User: The target is the Arc domain DNA-binding protein from Xanthomonas.

Target sequence: MARTDPQINLRIPTELKDRVATAASESGRSTNAEIVHRLNWSLSSDLTKEMRQEVAVAGLREAAREALEYWEMKNRDASSEAGLERAMFELDHWESQLRKLDKDR

Starting antibody Fv, numbered sequentially along each chain: VH: QVQLQQSGPELVRPGVSVKISCKGSGYTFTSSGMHWVKQSHAKSLEWIGVFWTASGLINYNQKFKGRATMTVDKSSSTAYMELARLTSEDSAIYYCARAILIPPLYFVMDYWGQGTSVTVSS VL: DIVLTQSPASLAVSLGQRATISCRASESLRRLLIYSLNWFQQKPGQPPKLLISAASTLASGVPARFIGSGSGTDFSLNIHPVEEDDTAMYFCQQQRASSATFGGGTKLEIK

Reply: All structures and outcomes here are computed predictions, untested by experiment.

User: Imagine a mutant with heavy S31R, S55Q and L101F. How does its predicted affinity compare with the starting design's?

Reply: It is predicted to be far lower. In the starting design, heavy Ser55 hydrogen-bonds to target Glu85, heavy Leu101 rests on target Trp71, and heavy Ser31 grazes target Glu81. All three replacements are bulkier and may crowd the site, but no reliable pose emerges to show how.

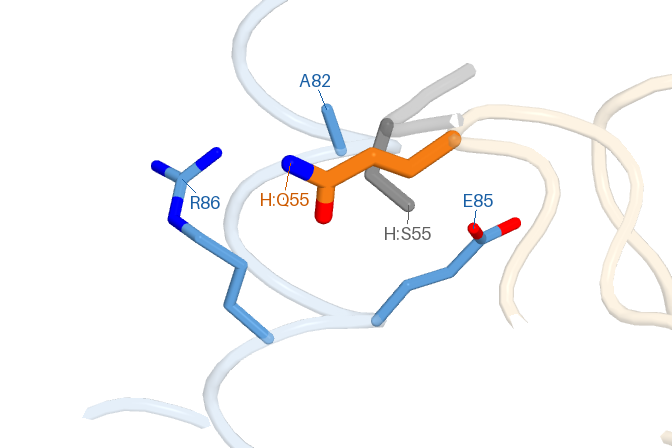
Heavy S55Q near target Ala82, Glu85 and Arg86, with the old side chain gray, the new orange and the target blue. The close-ups each come from a single predicted structure, whose polar contacts are dashed; some don't hold up in repeat predictions, and the text doesn't count them.

User: A colleague expects heavy F107Y with light A97P to bind more poorly. Do the predictions agree?

Reply: No, predicted binding is stronger, making this the best design so far. Heavy Tyr107 keeps the ring against target Met88. Light Pro97 gives up alanine's backbone hydrogen bond to target Asp92 but lies against Met88 and Asp92, and may stiffen CDR-L3. Heavy Leu101 also reaches Met88. Either mutation could be responsible.

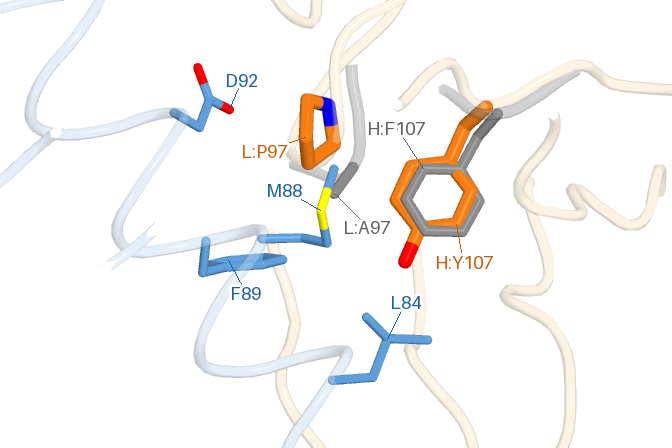
Light A97P and heavy F107Y near target Met88, Phe89 and Asp92.

User: Could adding heavy L57E and L101M with light Y35F weaken the modelled interaction?

Reply: Yes, it likely weakens it greatly. Heavy Leu57 normally lies against target Arg86 and Phe89, heavy Leu101 against target Trp71, Leu84 and Met88, and light Tyr35 against target Glu95. A charge beside Phe89 may be costly, though the mutant's pose is too uncertain to tell.

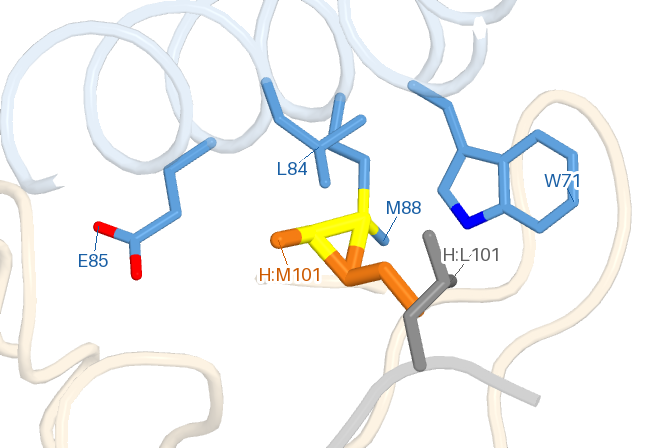
Heavy L101M near target Trp71, Leu84 and Met88.

User: After heavy Y107F and light S98N, does predicted binding go down?

Reply: Yes, it falls sharply. Heavy Phe107 still meets target Met88, but heavy Leu101 no longer does. Light Asn98 touches target Phe89 and Asp92 without serine's hydrogen bonds to Asp92. The two mutations' effects cannot be separated.

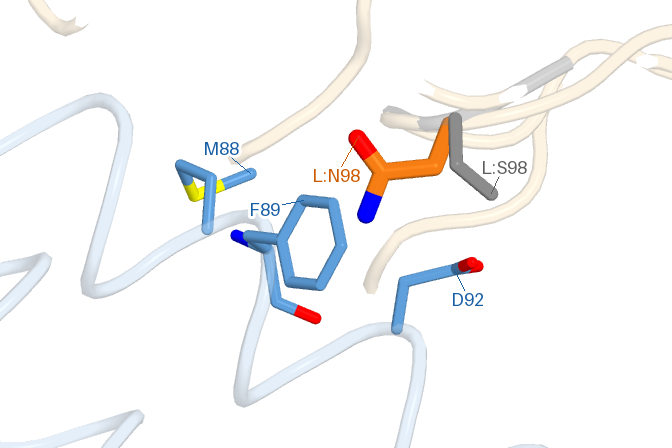
Light S98N near target Met88, Phe89 and Asp92.

User: Suppose the best design so far gains heavy I102F with light L32Q and R96S. How does affinity compare?

Reply: Predicted affinity is much lower. Light Ser96 replaces arginine's salt bridge to target Asp92 with a hydrogen bond, which may cost more than is saved by removing a positive charge near target Arg99. Heavy Phe102 loses a faint contact with target Trp71, and light Gln32 only brushes target Glu95.

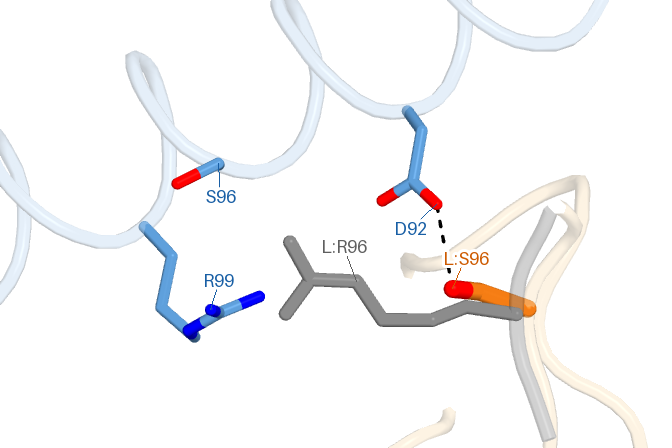
Light R96S near target Asp92, Ser96 and Arg99.

User: Is heavy L105I with Y107W a poorer binder in the model, as my colleague suspects?

Reply: Yes, it is predicted to be far poorer. Heavy Leu105 sits against target Leu68 and Met88, whereas isoleucine hardly reaches Met88. Heavy Trp107 keeps its Met88 contact, but heavy Leu101 loses target Leu84 and Met88. This hydrophobic patch seems sensitive to shape.

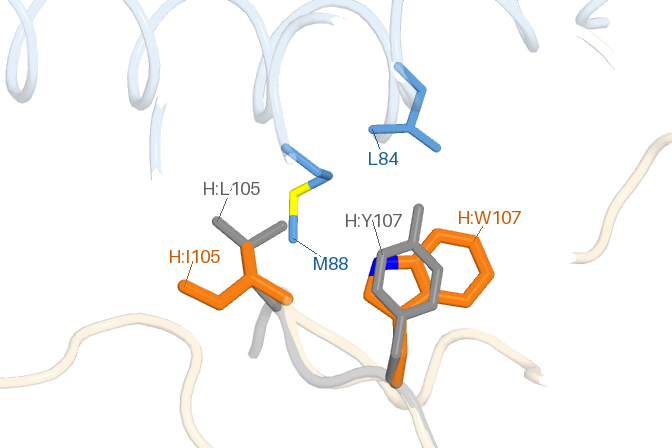
Heavy L105I and Y107W near target Leu84 and Met88, with the old binder overlaid on the new pose.

User: Might heavy W52Y with Y107F weaken the interaction?

Reply: Yes, the model has it weakening. Heavy Tyr52 covers target Glu85 and Phe89 as tryptophan does, and heavy Phe107 stays on target Met88, so the contacts do not explain the drop.

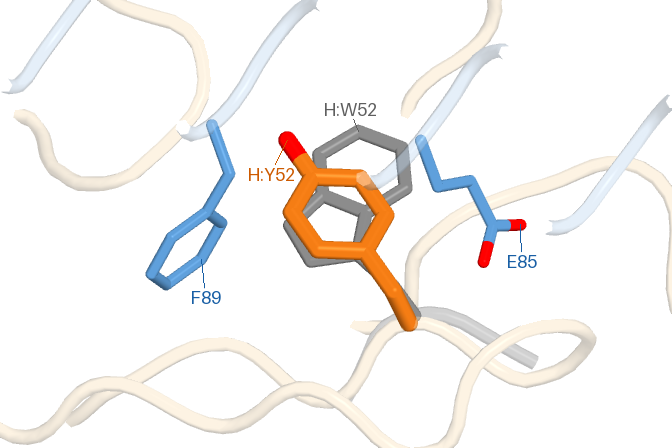
Heavy W52Y near target Glu85 and Phe89.

User: With heavy W52Y and light I34S and S98V, does predicted binding drop?

Reply: No, it rises, and this becomes the best design so far. Light Ser34 trades isoleucine's packing on target Leu91, Asp92 and Glu95 for hydrogen bonds to Glu95, a natural partner for a hydroxyl. Light Val98 lies against target Phe89 and Asp92 without serine's hydrogen bonds, so those are evidently dispensable. Heavy Tyr52 keeps target Glu85 and Phe89, and heavy Leu105 gains target Ala64. No single mutation can take the credit.

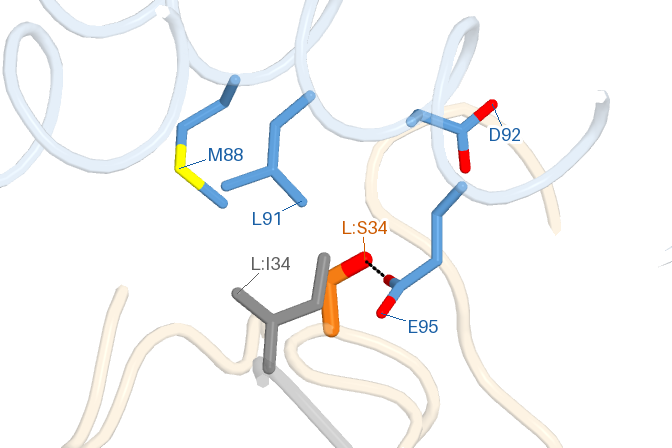
Light I34S near target Leu91, Asp92 and Glu95.

User: Picture that design with heavy P104S and light L33I and R96T. Where does its affinity stand?

Reply: It is predicted to be lower. Light Thr96 cannot keep the salt bridge to target Asp92. Light Ile33 loses leucine's contact with target Leu60 and its backbone hydrogen bond to target Glu95. Heavy Ser104 gives up proline's faint touch on target Leu68 and Trp71.

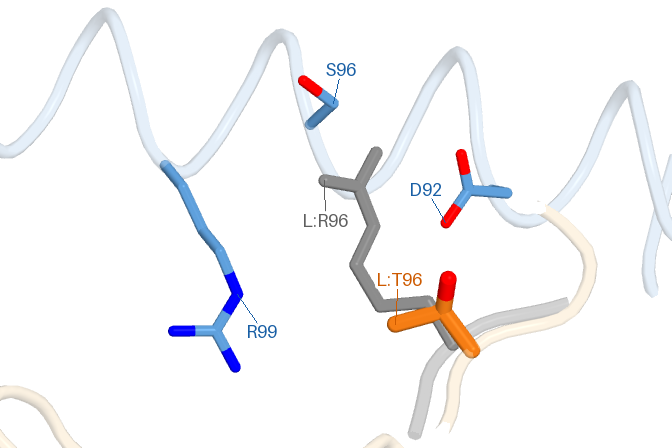
Light R96T near target Asp92, Ser96 and Arg99.

User: My colleague thinks heavy S55R with L57H binds more poorly. Is that the prediction?

Reply: Yes, by a wide margin. No dependable pose is found. Arginine might seem suited to target Glu85, but heavy Ser55 already hydrogen-bonds there, close against target Ala82, where room is probably scarce. Histidine also replaces the nonpolar heavy Leu57 beside target Arg86 and Phe89.

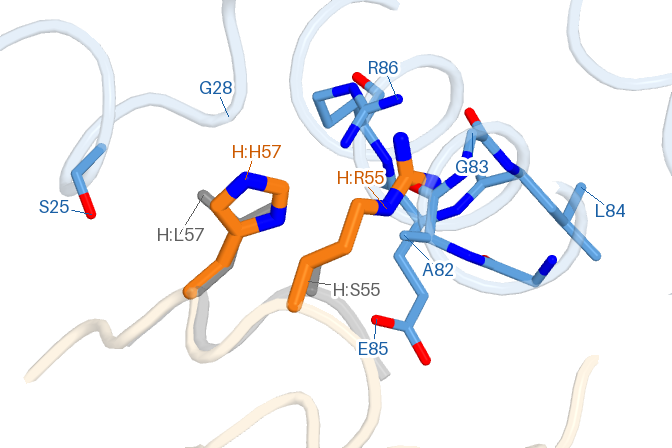
Heavy S55R and L57H near target Ala82, Glu85 and Arg86, with the mutant overlaid on the earlier design's pose.

User: Could heavy L101Y and Y107L with light Y35H loosen the interaction?

Reply: Yes, a large loss is predicted. Heavy Tyr101 adds target Ala67 and heavy Leu107 keeps target Met88, but heavy Leu105 loses target Leu68, Trp71 and Met88, perhaps displaced by the new ring. Light His35 also loses tyrosine's contact with target Glu95 and hydrogen bond to target Arg99.

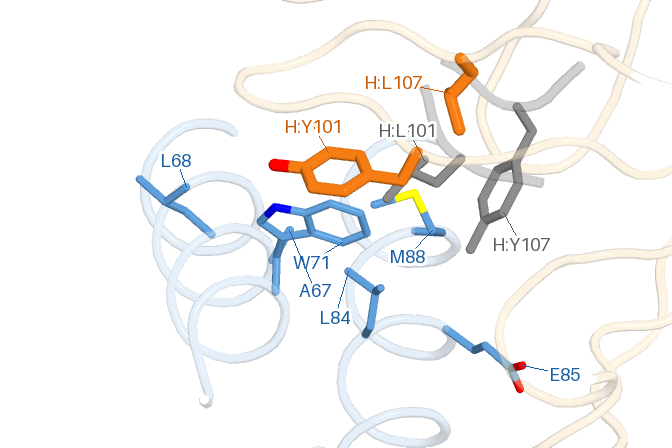
Heavy L101Y and Y107L near target Ala67, Trp71, Leu84 and Met88.

User: After heavy A54G with light R96T and P97F, does computed binding fall?

Reply: Yes, steeply. Heavy Gly54 keeps the backbone hydrogen bond to target Glu85 but lacks the methyl that touches target Glu81 and Ala82. Light Thr96 hydrogen-bonds to target Asp92 in place of the salt bridge. Light Phe97 spreads onto target Glu85 and Phe89 while heavy Tyr52 loses Phe89, suggesting competition for space.

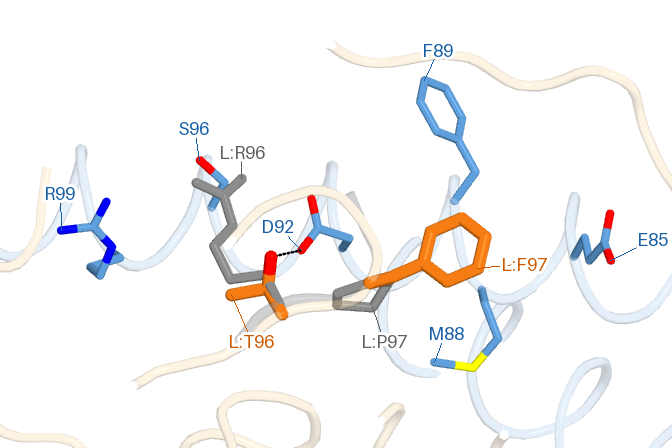
Light P97F and R96T near target Glu85, Met88, Phe89 and Asp92.

User: Consider heavy Y107F with light L32Y and S34T. How does affinity compare with the best design so far?

Reply: The model puts it lower. Light Tyr32 gains target Leu60, Leu98 and a hydrogen bond to target Asp102, but light Thr34 loses serine's bonds to target Glu95. Heavy Phe107 stays on target Met88, while heavy Leu105 leaves Trp71 and Met88. Gains at the edge may not repay losses in the center.

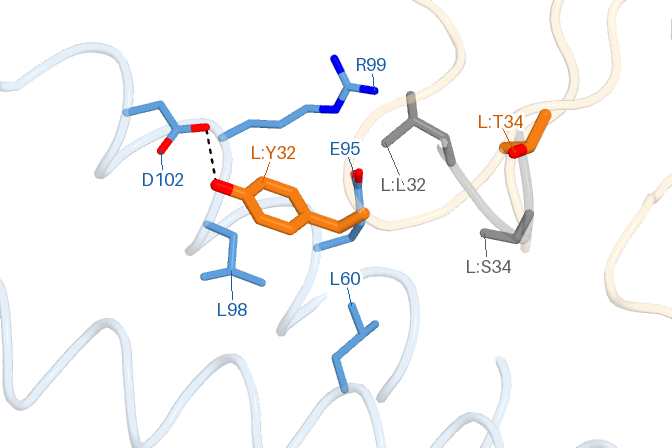
Light L32Y and S34T near target Leu60, Glu95, Leu98 and Asp102, with the old binder overlaid on the new pose.

User: Would heavy S31R with light Y35E bind more poorly, as my colleague believes?

Reply: Yes, poorer binding is predicted. Heavy Arg31 forms a salt bridge with target Glu81 but also approaches the like-charged target Arg76. Light Glu35 loses tyrosine's hold on target Glu95 and Arg99, possibly because it is shorter and repelled by Glu95.

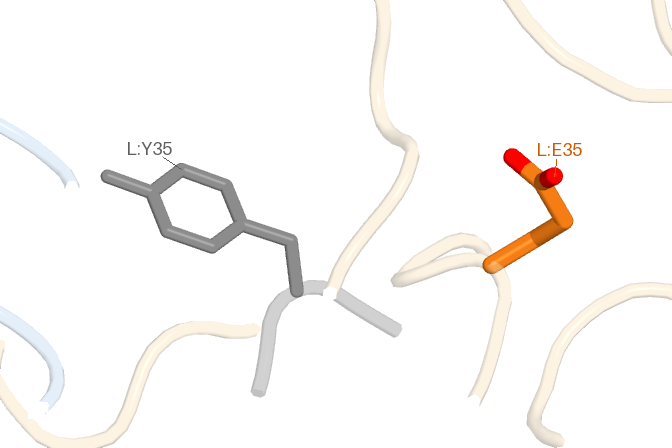
Light Y35E, with the old binder overlaid on the new pose and no target residue near enough to draw.

User: Could heavy S31D, S32Q and A54P weaken the interaction?

Reply: Yes, that is the prediction. Heavy Asp31 brings a negative charge up to target Glu81, and heavy Gln32 loses a faint contact with target Glu85. Heavy Pro54 still packs here but, lacking an amide hydrogen, loses the backbone bond to Glu85.

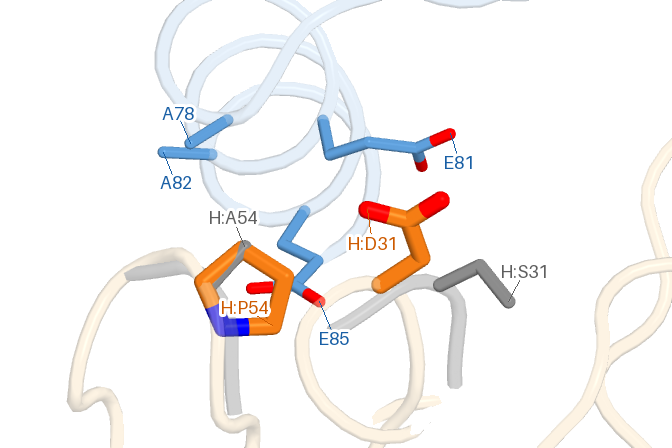
Heavy A54P and S31D near target Glu81, Ala82 and Glu85.

User: With heavy Y52F and L105V and light Y35N, does predicted binding decline?

Reply: Yes, greatly. Heavy Phe52 retains target Glu85 and Phe89, but heavy Val105 appears too short for leucine's contacts with target Ala64, Leu68, Trp71 and Met88. Light Asn35 lets go of target Glu95 and Arg99, and light Ser34 loses its bonds to Glu95 too.

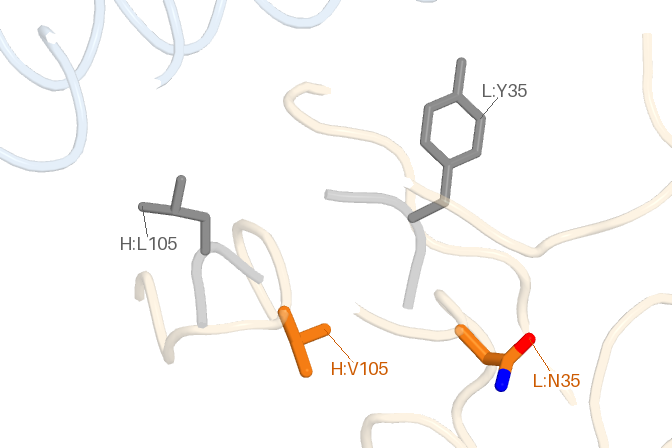
Heavy L105V and light Y35N, with the old binder overlaid on the new pose and no target residue near enough to draw.

User: Imagine changing only heavy L57S and I58L. What happens to affinity?

Reply: It is predicted to be much lower. Heavy Ser57 keeps target Phe89 but loses target Arg86, while heavy position 58 skims Phe89 either way. Leucine's nonpolar bulk at 57 probably matters, although the contact change is small for such a drop.

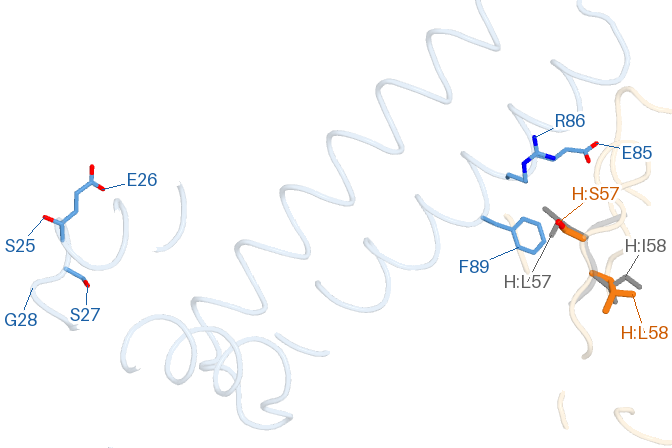
Heavy L57S and I58L near target Arg86 and Phe89.

User: My colleague expects poorer binding from heavy P103L with Y107N. Does the model?

Reply: Yes, it predicts far poorer binding. Heavy Leu103 only grazes target Trp71, where proline sits firmly, and heavy Asn107 loses target Met88. Heavy Leu105 shifts from target Ala64, Leu68 and Trp71 to Leu91, suggesting that CDR-H3 rearranges.

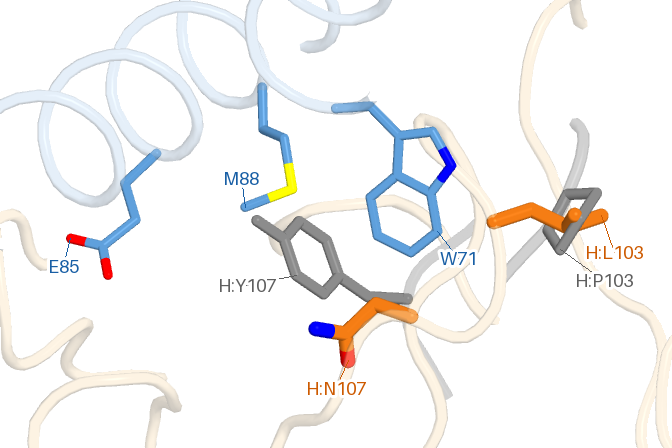
Heavy P103L and Y107N near target Trp71, Glu85 and Met88.

User: Which design is best overall, and what does this target want?

Reply: The best carries heavy W52Y and F107Y with light I34S, A97P and S98V. It is predicted to bind far better than the starting design, with a confidently modelled interface.

Its sequence: VH: QVQLQQSGPELVRPGVSVKISCKGSGYTFTSSGMHWVKQSHAKSLEWIGVFYTASGLINYNQKFKGRATMTVDKSSSTAYMELARLTSEDSAIYYCARAILIPPLYYVMDYWGQGTSVTVSS VL: DIVLTQSPASLAVSLGQRATISCRASESLRRLLSYSLNWFQQKPGQPPKLLISAASTLASGVPARFIGSGSGTDFSLNIHPVEEDDTAMYFCQQQRPVSATFGGGTKLEIK

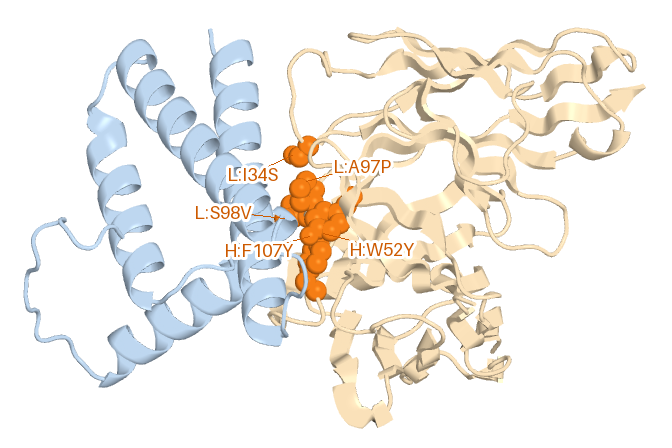
The final complex, with the target pale blue, the binder pale orange and side chains changed from the start as orange spheres.

The predictions favor a closely fitted CDR-H3 on the target's hydrophobic helical patch of Leu68, Trp71, Leu84 and Met88: leucines at heavy 101 and 105, proline at 103 and tyrosine at 107. Around target Glu85 and Phe89, they favor an aromatic ring at heavy 52, small hydrogen-bonding residues at 54 and 55, and leucine at 57.

Along the target's charged stretch, they favor light Arg96 for Asp92, with compact, nonpolar light Pro97 and Val98 alongside. Light Ser34 and Tyr35 meet target Glu95 and Arg99, and light Glu27 pairs with target Arg99 and Lys103.

Since mutations come in groups, each preference is an inference. The predictions argue against bulk at heavy 55, polar residues at heavy 57, beta-branching at heavy 105, acids beside target Glu81 or Glu95, and giving up light Arg96 or Tyr35.